# A nanobody against undecaprenyl-diphosphate synthase

The target is ditrans,polycis-undecaprenyl-diphosphate synthase ((2E,6E)-farnesyl-diphosphate specific) from Pseudomonadota.

Target sequence: MDGNGRWAKARHISRTLGHRKGVESAREIISACQRFNIKVLTLFAFGMENWKRPSKEVRNLFRLFYLVLRKDIARIHQDNIRLRIIGDRTIFAPALINAISDAEAMTAHNTGLVLNIAVNYSGRWDLLQAVRKVCHTHQANAMEITEAAFTEHLCLHALPEPDLFIRTGGVQRISNFMLWELAYTEFFFTPTLWPDFTSDELAGALASYAKCERRFGLTGDQLG

Starting nanobody, numbered sequentially: QVQLVESGGGLVQAGDSLRLSCAASGLTLSTYFMGWFRQAPGREREFVASIRWSTGTTYGTDSVKGRFAISRDNAKNTMYLQMNSLKPEDTAVYYCAAWRVKDPYGIVDYWGQGTQVTVSS

Computed backbone of the complex, before any changes:
């Protein structure tokens, strides 16, 4: 979800309005994923590198996240979506922690789309926190640490590895999003900024993914 | 320059009591919550207790309810955590924190460096 600030700058409006338009795009993409029978959607909302932004912008982003979470959770639940917030929560104020916990608890038994929102997340942080957890479990016997034991502690451990990674905003890099999970993922890069990324743009990315599977003789769900 | 400095940690036996202190400087506390978080080995940092500085209203997590009490001394700009009936499960690094009353749903604005509490059986 890249390009909210540049999108706002190009239209001579505030960065805050750009981020709100980015939220509207996220809602459209969530709805489109349900129509396309996508099983898991993960949105990268706030990376650990984003702390370098001005503190007022960061506070406004977290205020927006809280308000959107509170406003949308009833509809998310009604749509049978299982919501998960991944990332480092250790720096969140208690009101935000409680809002997240309540939303996750409300949707925990839903069987539809699994929606992950990454907030204060980075791939390097996820790996390091998983290493610390597995080392605590295995203490003095590093040779017993298996791939399965390690991956059990990753934020997305219970979900299929992603089939398709989409990066908006005209750059061709991972930017410290998921690292471990992307080992076999198809990448789709677009110059389109996130506020302009529509369900039609998503359909194009899915069509590109389907073409890659046919070329290698594989058949399967687009993101299943 | 904002500083939060914890003190009073140490090694104690199960059933003992310990009092943590957090001295704040460089901050107008009347517009803040102050609180305690802890991080046990292999676990995520968790909220313990907080106090709204201006009113003295306190909040606490269920796991320590009845055993831990948070308080403040306005004259010293110091917050305290009285920990009674300590258990090995209370072993953690305890962090002092401050966040704005007007924007409580965001992030913690300031952290201390932490003080180790170890409870042996």
């Amino acid at each position: 979800m890249d390009g909210n600030g540049r999108w706002a700058k190009a239209r001579h409006i505030s960065r805050t309005l750009g981020h709100r338009k980015g939220v509207e795009s996220a809602r459209e993409i969530i709805s489109a994923c349900q129509r396309f029978n996508i099983k898991v959607l993960t949105l990268f909302a706030f990376g650990m590198e984003n702390w370098k932004r001005p503190s007022k912008e960061v506070r406004n982003l977290f205020r927006l996240f809280y308000l959107v979470l509170r406003k949308d959770i009833a509809r998310i639940h009604q749509d049978n979506i299982r919501l998960r917030i991944i990332g480092d929560r250790t720096i969140f104020a208690p009101a935000l922690i409680n809002a997240i916990s309540d939303a996750e608890a409300m949707t925990a038994h839903n069987t539809g789309l699994v929606l992950n929102i990454a907030v204060n997340y980075s791939g390097r942080w996820d790996l390091l926190q998983a290493v610390r957890k597995v080392c605590h479990t295995h203490q003095a016997n590093a040779m017993e640490i298996t791939e399965a034991a390690f991956t059990e502690h990753l934020c997305l451990h219970a979900l299929p590895e992603p089939d398709l990674f989409i990066r908006t905003g005209g750059v061709q890099r991972i930017s410290n999003f998921m690292l471990w999970e992307l080992a076999y993922t198809e990448f789709f890069f677009t110059p389109t900024l996130w506020p302009d990324f529509t369900s039609d743009e998503l359909a194009g990315a899915l069509a590109s993914y389907a073409k890659c599977e046919r070329r290698f003789g594989l058949t399967g769900d687009q993101l299943g | 320059q904002v500083q939060l400095v914890e003190s009073g940690g140490g090694l104690v036996q199960a059933g003992d009591s310990l009092r943590l202190s957090c001295a704040a400087s460089g901050l107008t506390l009347s517009t803040y919550f102050m609180g305690w978080f802890r991080q046990a080995p292999g676990r995520e940092r968790e909220f313990v207790a907080s106090i709204r500085w201006s009113t003295g209203t306190t909040y606490g997590t269920d796991s320590v309810k009845g055993r831990f009490a948070i308080s403040r001394d306005n004259a010293k700009n110091t917050m305290y955590l009285q920990m009674n009936s300590l258990k090995p499960e209370d072993t953690a690094v305890y962090y002092c924190a401050a966040w704005r009353v007007k924007d409580p749903y965001g992030i913690v604005d300031y952290w201390g460096q932490g003080t180790q509490v170890t409870v042996s059986s």

Every structure and effect described here comes from computational prediction, and none has been measured.

## CDR3 beside target Y66 and residues 91–96

The first candidate combines Y105L and G106W in the binder's CDR3 loop. Y105 rests against target Y66 and A95, while G106 forms a backbone-to-backbone hydrogen bond with target A93. The predicted verdict is that binding worsens. The binder cannot be placed reliably, and neither substitution can be blamed alone.

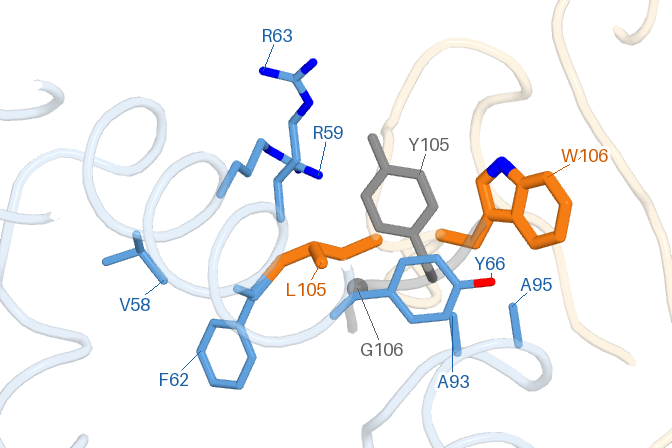
Y105L and G106W near target F62, Y66, A93 and A95, with old side chains gray, new ones orange and target residues blue. Dashes in these pictures mark polar contacts in a single prediction; a bond that most other predictions lack is treated as absent in the text.

Y105M changes only the tyrosine lying against target Y66 and A95. This candidate is expected to bind more weakly than the running best, still the starting design. No dependable arrangement emerges, so contacts cannot explain the loss.

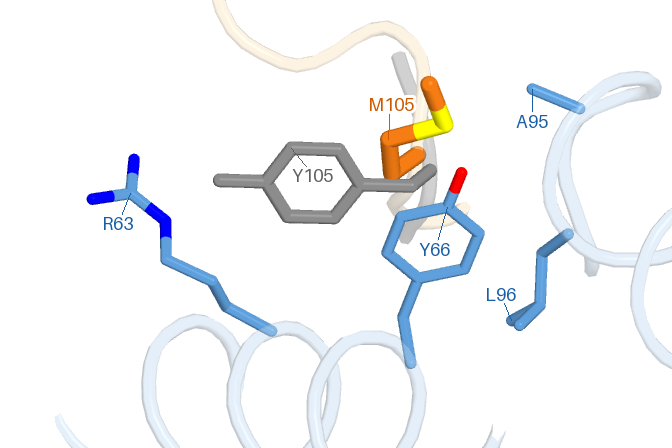
Y105M beside target R63, Y66, A95 and L96.

Next come P104D and V108P. Binder P104 grazes target A93, A95 and L96, and V108 shares a backbone hydrogen bond with target I91. Predicted binding moves downward, and the binder's placement is uncertain. Proline lacks an amide hydrogen and could disturb the backbone pairing, although the aspartate may also contribute.

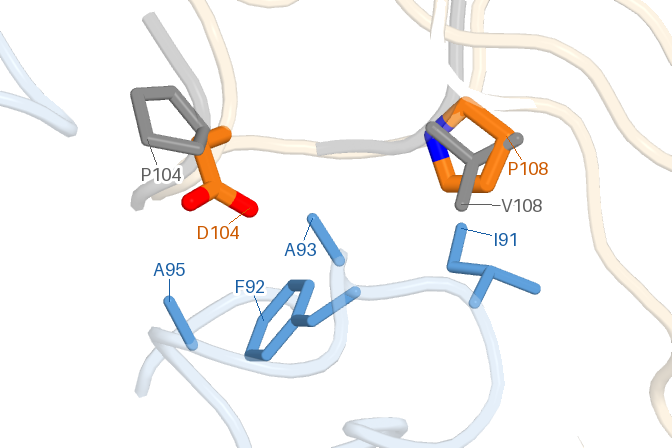
P104D and V108P near target I91, F92, A93 and A95.

W99A with Y105F alters the binder's tryptophan on target A93 and P94 and its tyrosine on Y66 and A95. Introduced into the running best, the pair produces a loss in computed binding. The complex is poorly defined. Removing the indole ring is the larger chemical change, but its effect cannot be separated from that of the lost hydroxyl.

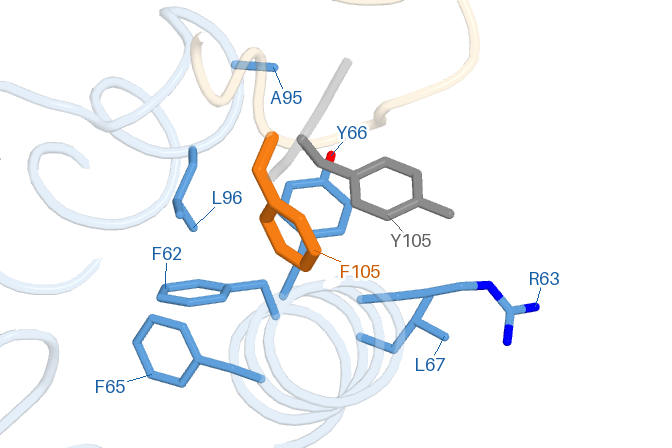
Y105F overlaid on the earlier design's pose, near target F62, Y66 and A95.

P104Y replaces the proline that skims target A93, A95 and L96. Modelling suggests that it greatly enhances recognition, and this candidate becomes the running best. Y104 packs against target A95, and binder framework residue R45 gains a hydrogen bond to the backbone of target T90. The larger ring probably covers surface that proline hardly reaches, and releasing proline's constraint may help the loop settle.

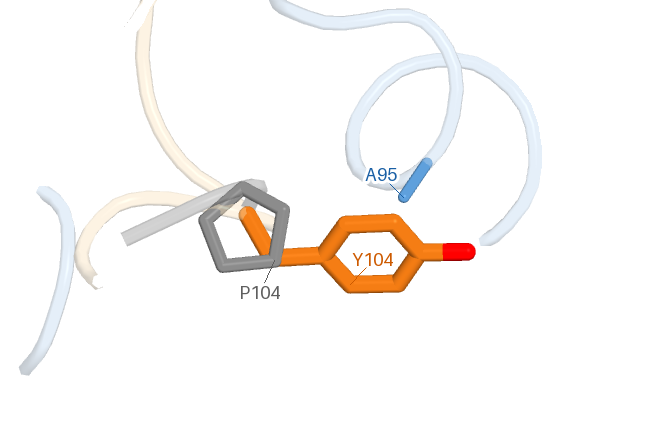
P104Y beside target A95.

G106I adds a branched side chain where the binder's backbone bonds to target A93. The computed verdict is much weaker binding, so glycine stays. No reliable complex is found, plausibly because such closely approaching backbones leave little room for a side chain.

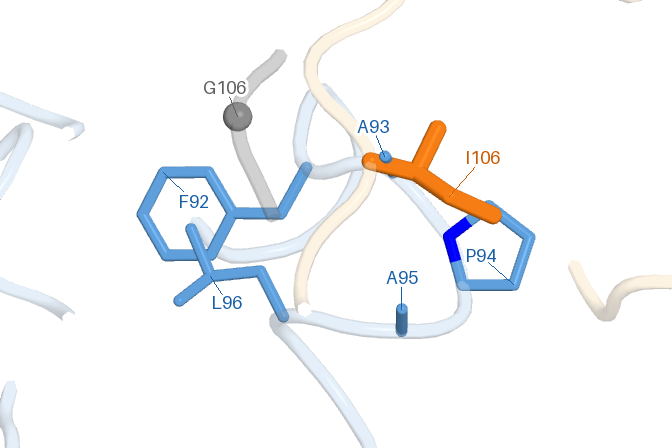
G106I overlaid on the earlier design's pose, near target F92, A93 and P94.

The next candidate pairs F33Y with Y105A. Binder F33, in CDR1, has no consistent contact with the target, whereas Y105 meets target Y66 and A95. This binder is predicted to bind more strongly than the running best, and both substitutions are carried forward. Y33 likewise makes no lasting contact, A105 still touches both partners, and binder Y104 gains a hydrogen bond to target Y66. A smaller neighbour may let Y104 sit more favorably, though an indirect contribution from F33Y remains possible.

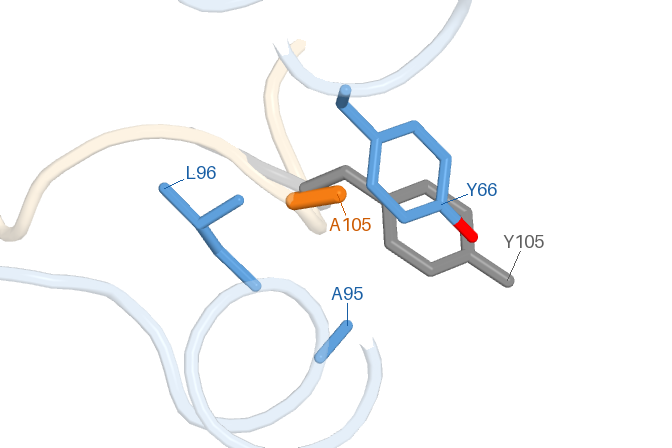
Y105A beside target Y66, A95 and L96.

W99V and G106Y change the ring lying over target A93 and P94 and the glycine bonded to A93. Expected binding turns sharply downward, and the pair is dropped. The binder has no trustworthy placement. Lost packing at 99 and crowding at 106 are both plausible causes.

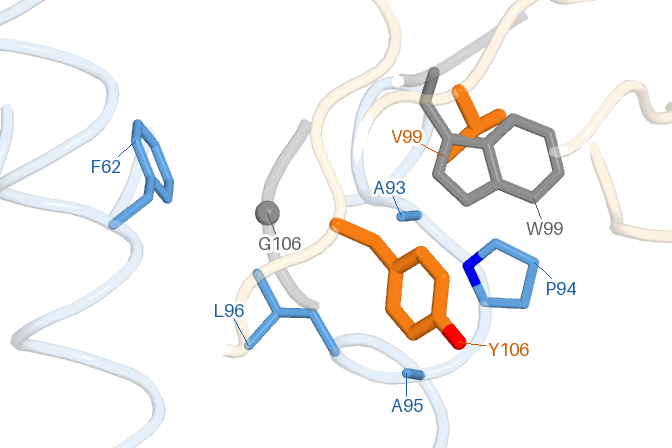
W99V and G106Y overlaid on the earlier design's pose, near target F62, A93 and P94.

Y104Q replaces the tyrosine that hydrogen-bonds to target Y66 and lies against Y66 and A95. Placed in the running best, it produces a loss in predicted binding and is set aside. Q104 only brushes target A93 and A95, and binder A105 loses its contact with A95. Glutamine can form hydrogen bonds, but apparently cannot replace the ring's broad packing surface.

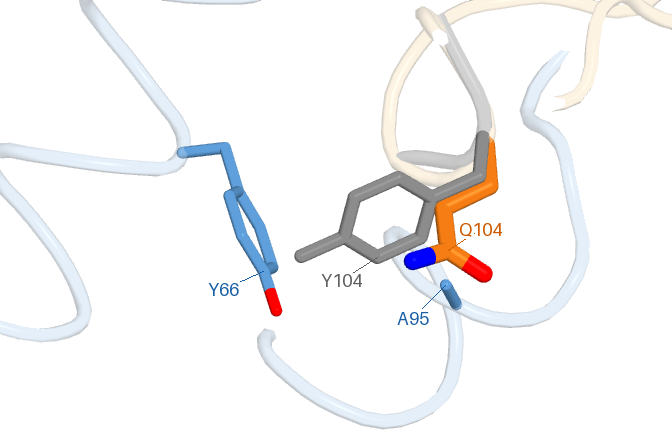
Y104Q beside target Y66 and A95.

Y104G removes the same side chain from target Y66 and A95 altogether. The model suggests that this severely hinders recognition, so tyrosine is retained. G104 scarcely reaches Y66, binder A105 loses both its partners, and framework F37 leaves target P94. A new salt bridge from binder E44 to target K133 and a contact from binder I107 to target F92 do not compensate. The tyrosine seems to support the seating of the binder well beyond its own position.

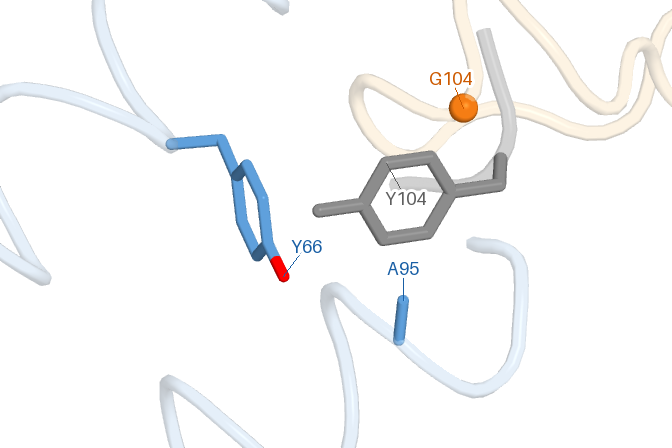
Y104G beside target Y66 and A95.

## The target surface from W51 to R63

D103G and D109Y remove two negative charges from the binder. D103 forms salt bridges with target R59 and R63, and D109 forms one with R59. The modelled verdict is far poorer binding, and both aspartates stay. No convincing complex emerges, probably because the arginines lose their charge partners, though each substitution's share is unknown.

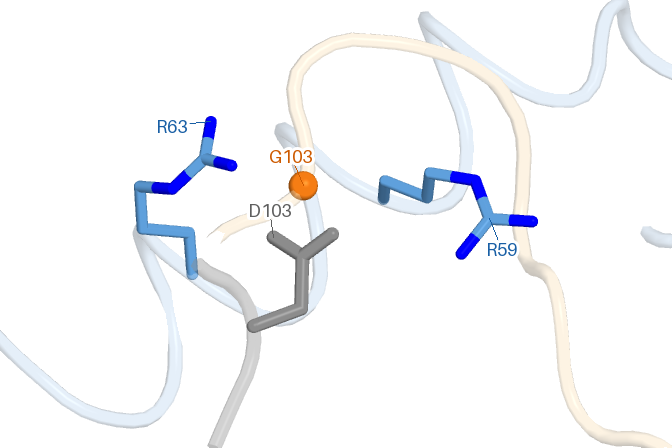
D103G overlaid on the earlier design's pose, near target R59 and R63.

I107F enlarges the binder residue resting against target W51 and F62. This candidate is expected to bind more strongly than the running best, and takes its place. F107 keeps both contacts and also reaches target V58, R59 and I91. The phenyl ring appears to fill this largely hydrophobic site more fully, enough to outweigh the accompanying loss of the hydrogen bond between binder Y104 and target Y66.

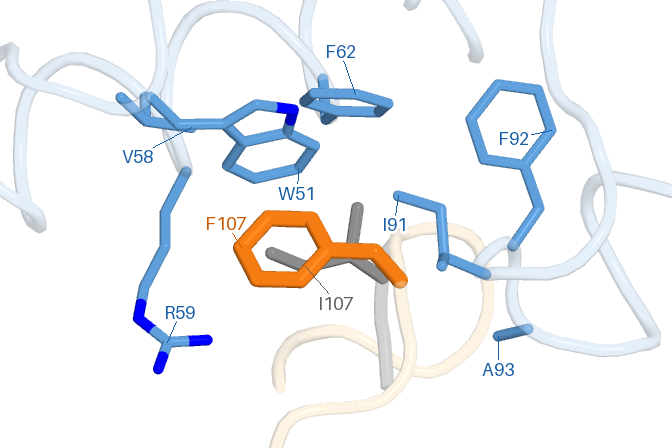
I107F among target W51, V58, R59, F62 and I91.

## The target stretch from I91 to P94

F107P with V108Y changes that phenylalanine, which spans target W51, V58, R59, F62 and I91, and the valine whose backbone bonds to I91. Computed binding moves steeply downward, and neither substitution is kept. The binder's position is unresolved. Proline would sacrifice aromatic packing and could distort the adjacent backbone, while tyrosine's bulk may add its own penalty.

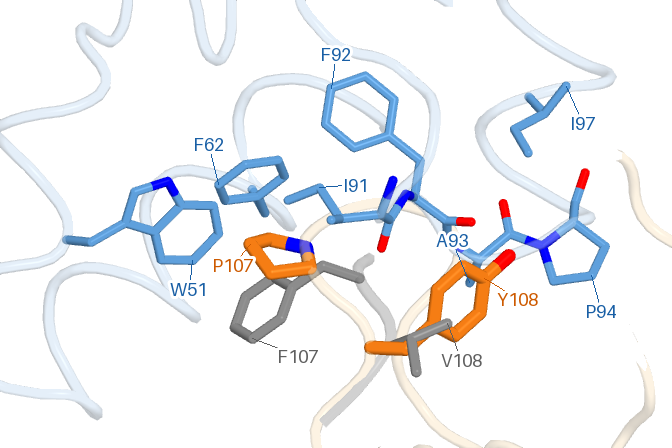
F107P and V108Y overlaid on the earlier design's pose, near target W51, F62 and I91.

W99Q exchanges the binder's indole on target A93 and P94 for a flexible polar side chain. Introduced into the running best, it produces a large loss in predicted binding, so tryptophan remains. Although no clear bound arrangement results, this substitution isolates position 99. The likely explanation is that a flat aromatic face suits the target's proline ring much better than an amide does.

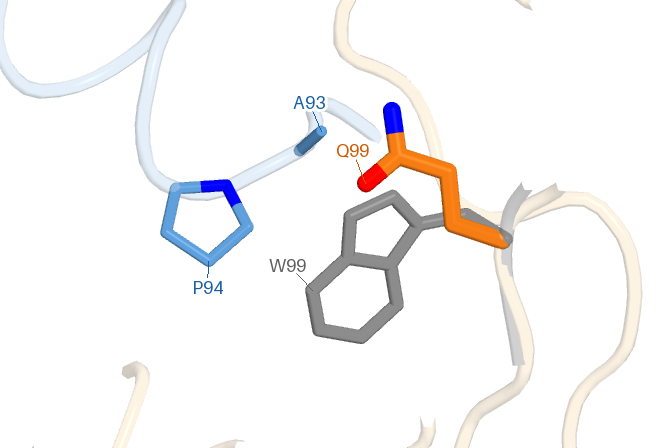
W99Q overlaid on the earlier design's pose, near target A93 and P94.

## Target R59, R63 and their surroundings

D103L puts leucine in place of the aspartate bridging target R59 and R63. Modelling suggests that this strongly hinders recognition, and it is discarded. L103 makes only glancing contact with R63, and binder A105 parts from target Y66. Because leucine is roughly similar in shape, the missing charge is the probable cause.

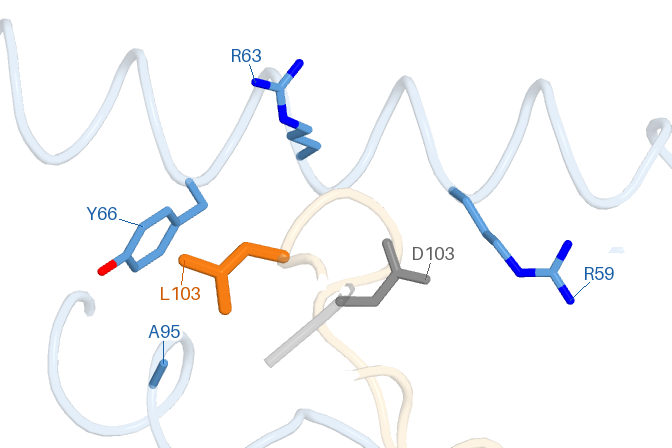
D103L near target R59, R63, Y66 and A95.

R100I and Y104L come together. Binder R100 lies against target R59 despite their shared positive charge, and Y104 covers target Y66 and A95. The predicted verdict is much worse binding, leaving the running best unchanged. I100 hardly meets R59, L104 retains only Y66, and binder D103 loses its salt bridge to R59. Any relief from repulsion seems outweighed by lost contacts, with neither substitution singled out.

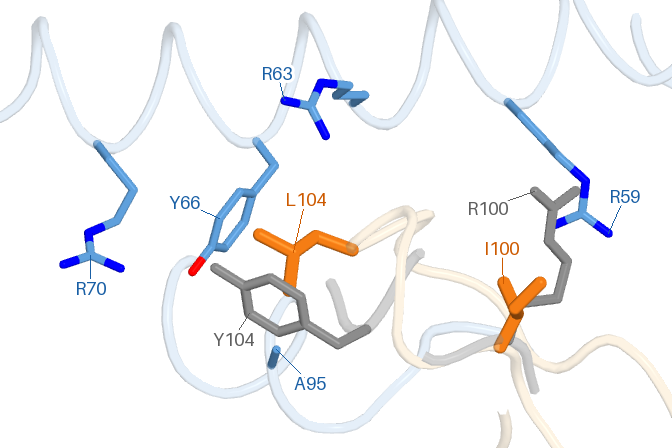
R100I and Y104L near target R59, R63, Y66 and A95.

G106D with D109S alters the glycine bonded to target A93 and the aspartate paired with target R59. This candidate is computed to bind far more weakly than the running best and is not adopted. It cannot be positioned with confidence. Net charge is preserved, but crowding at 106, a lost salt bridge at 109, or both could account for the result.

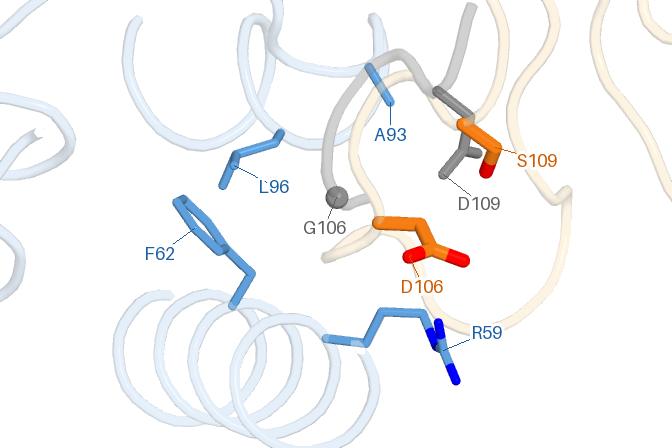
G106D and D109S near target R59, F62, A93 and L96.

## The whole interface

The best design overall carries F33Y, P104Y, Y105A and I107F, and is predicted to bind far better than the starting nanobody.

Final sequence: QVQLVESGGGLVQAGDSLRLSCAASGLTLSTYYMGWFRQAPGREREFVASIRWSTGTTYGTDSVKGRFAISRDNAKNTMYLQMNSLKPEDTAVYYCAAWRVKDYAGFVDYWGQGTQVTVSS

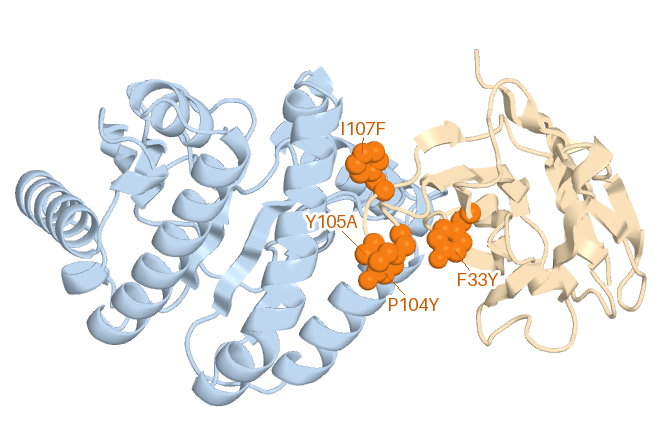
The final complex, with the target pale blue, the binder pale orange and side chains that differ from the start as orange spheres.

The predictions favor a CDR3 with aromatic side chains at three sites: W99 on target A93 and P94, Y104 on target Y66 and A95, and F107 among target W51, V58, R59, F62 and I91. Alanine suits binder position 105 beside Y104, although its benefit is seen only together with F33Y.

They also favor acidic partners for the target's arginines. The evidence is direct for binder D103, facing R59 and R63, whereas D109, facing R59, changes only in pairs. Binder G106 and V108 supply backbone hydrogen bonds to target A93 and I91. The framework adds contacts untested by substitution: F37 and F47 with target P94, R45 with target T90, and E44 with target K133.

The predictions argue against giving up the ring at binder position 99 or 104, neutralizing 103, placing methionine at 105 in the starting loop, or adding bulk at 106. Proline at 107 or 108 and removal of R100 also look unfavorable, though that evidence comes only from paired substitutions.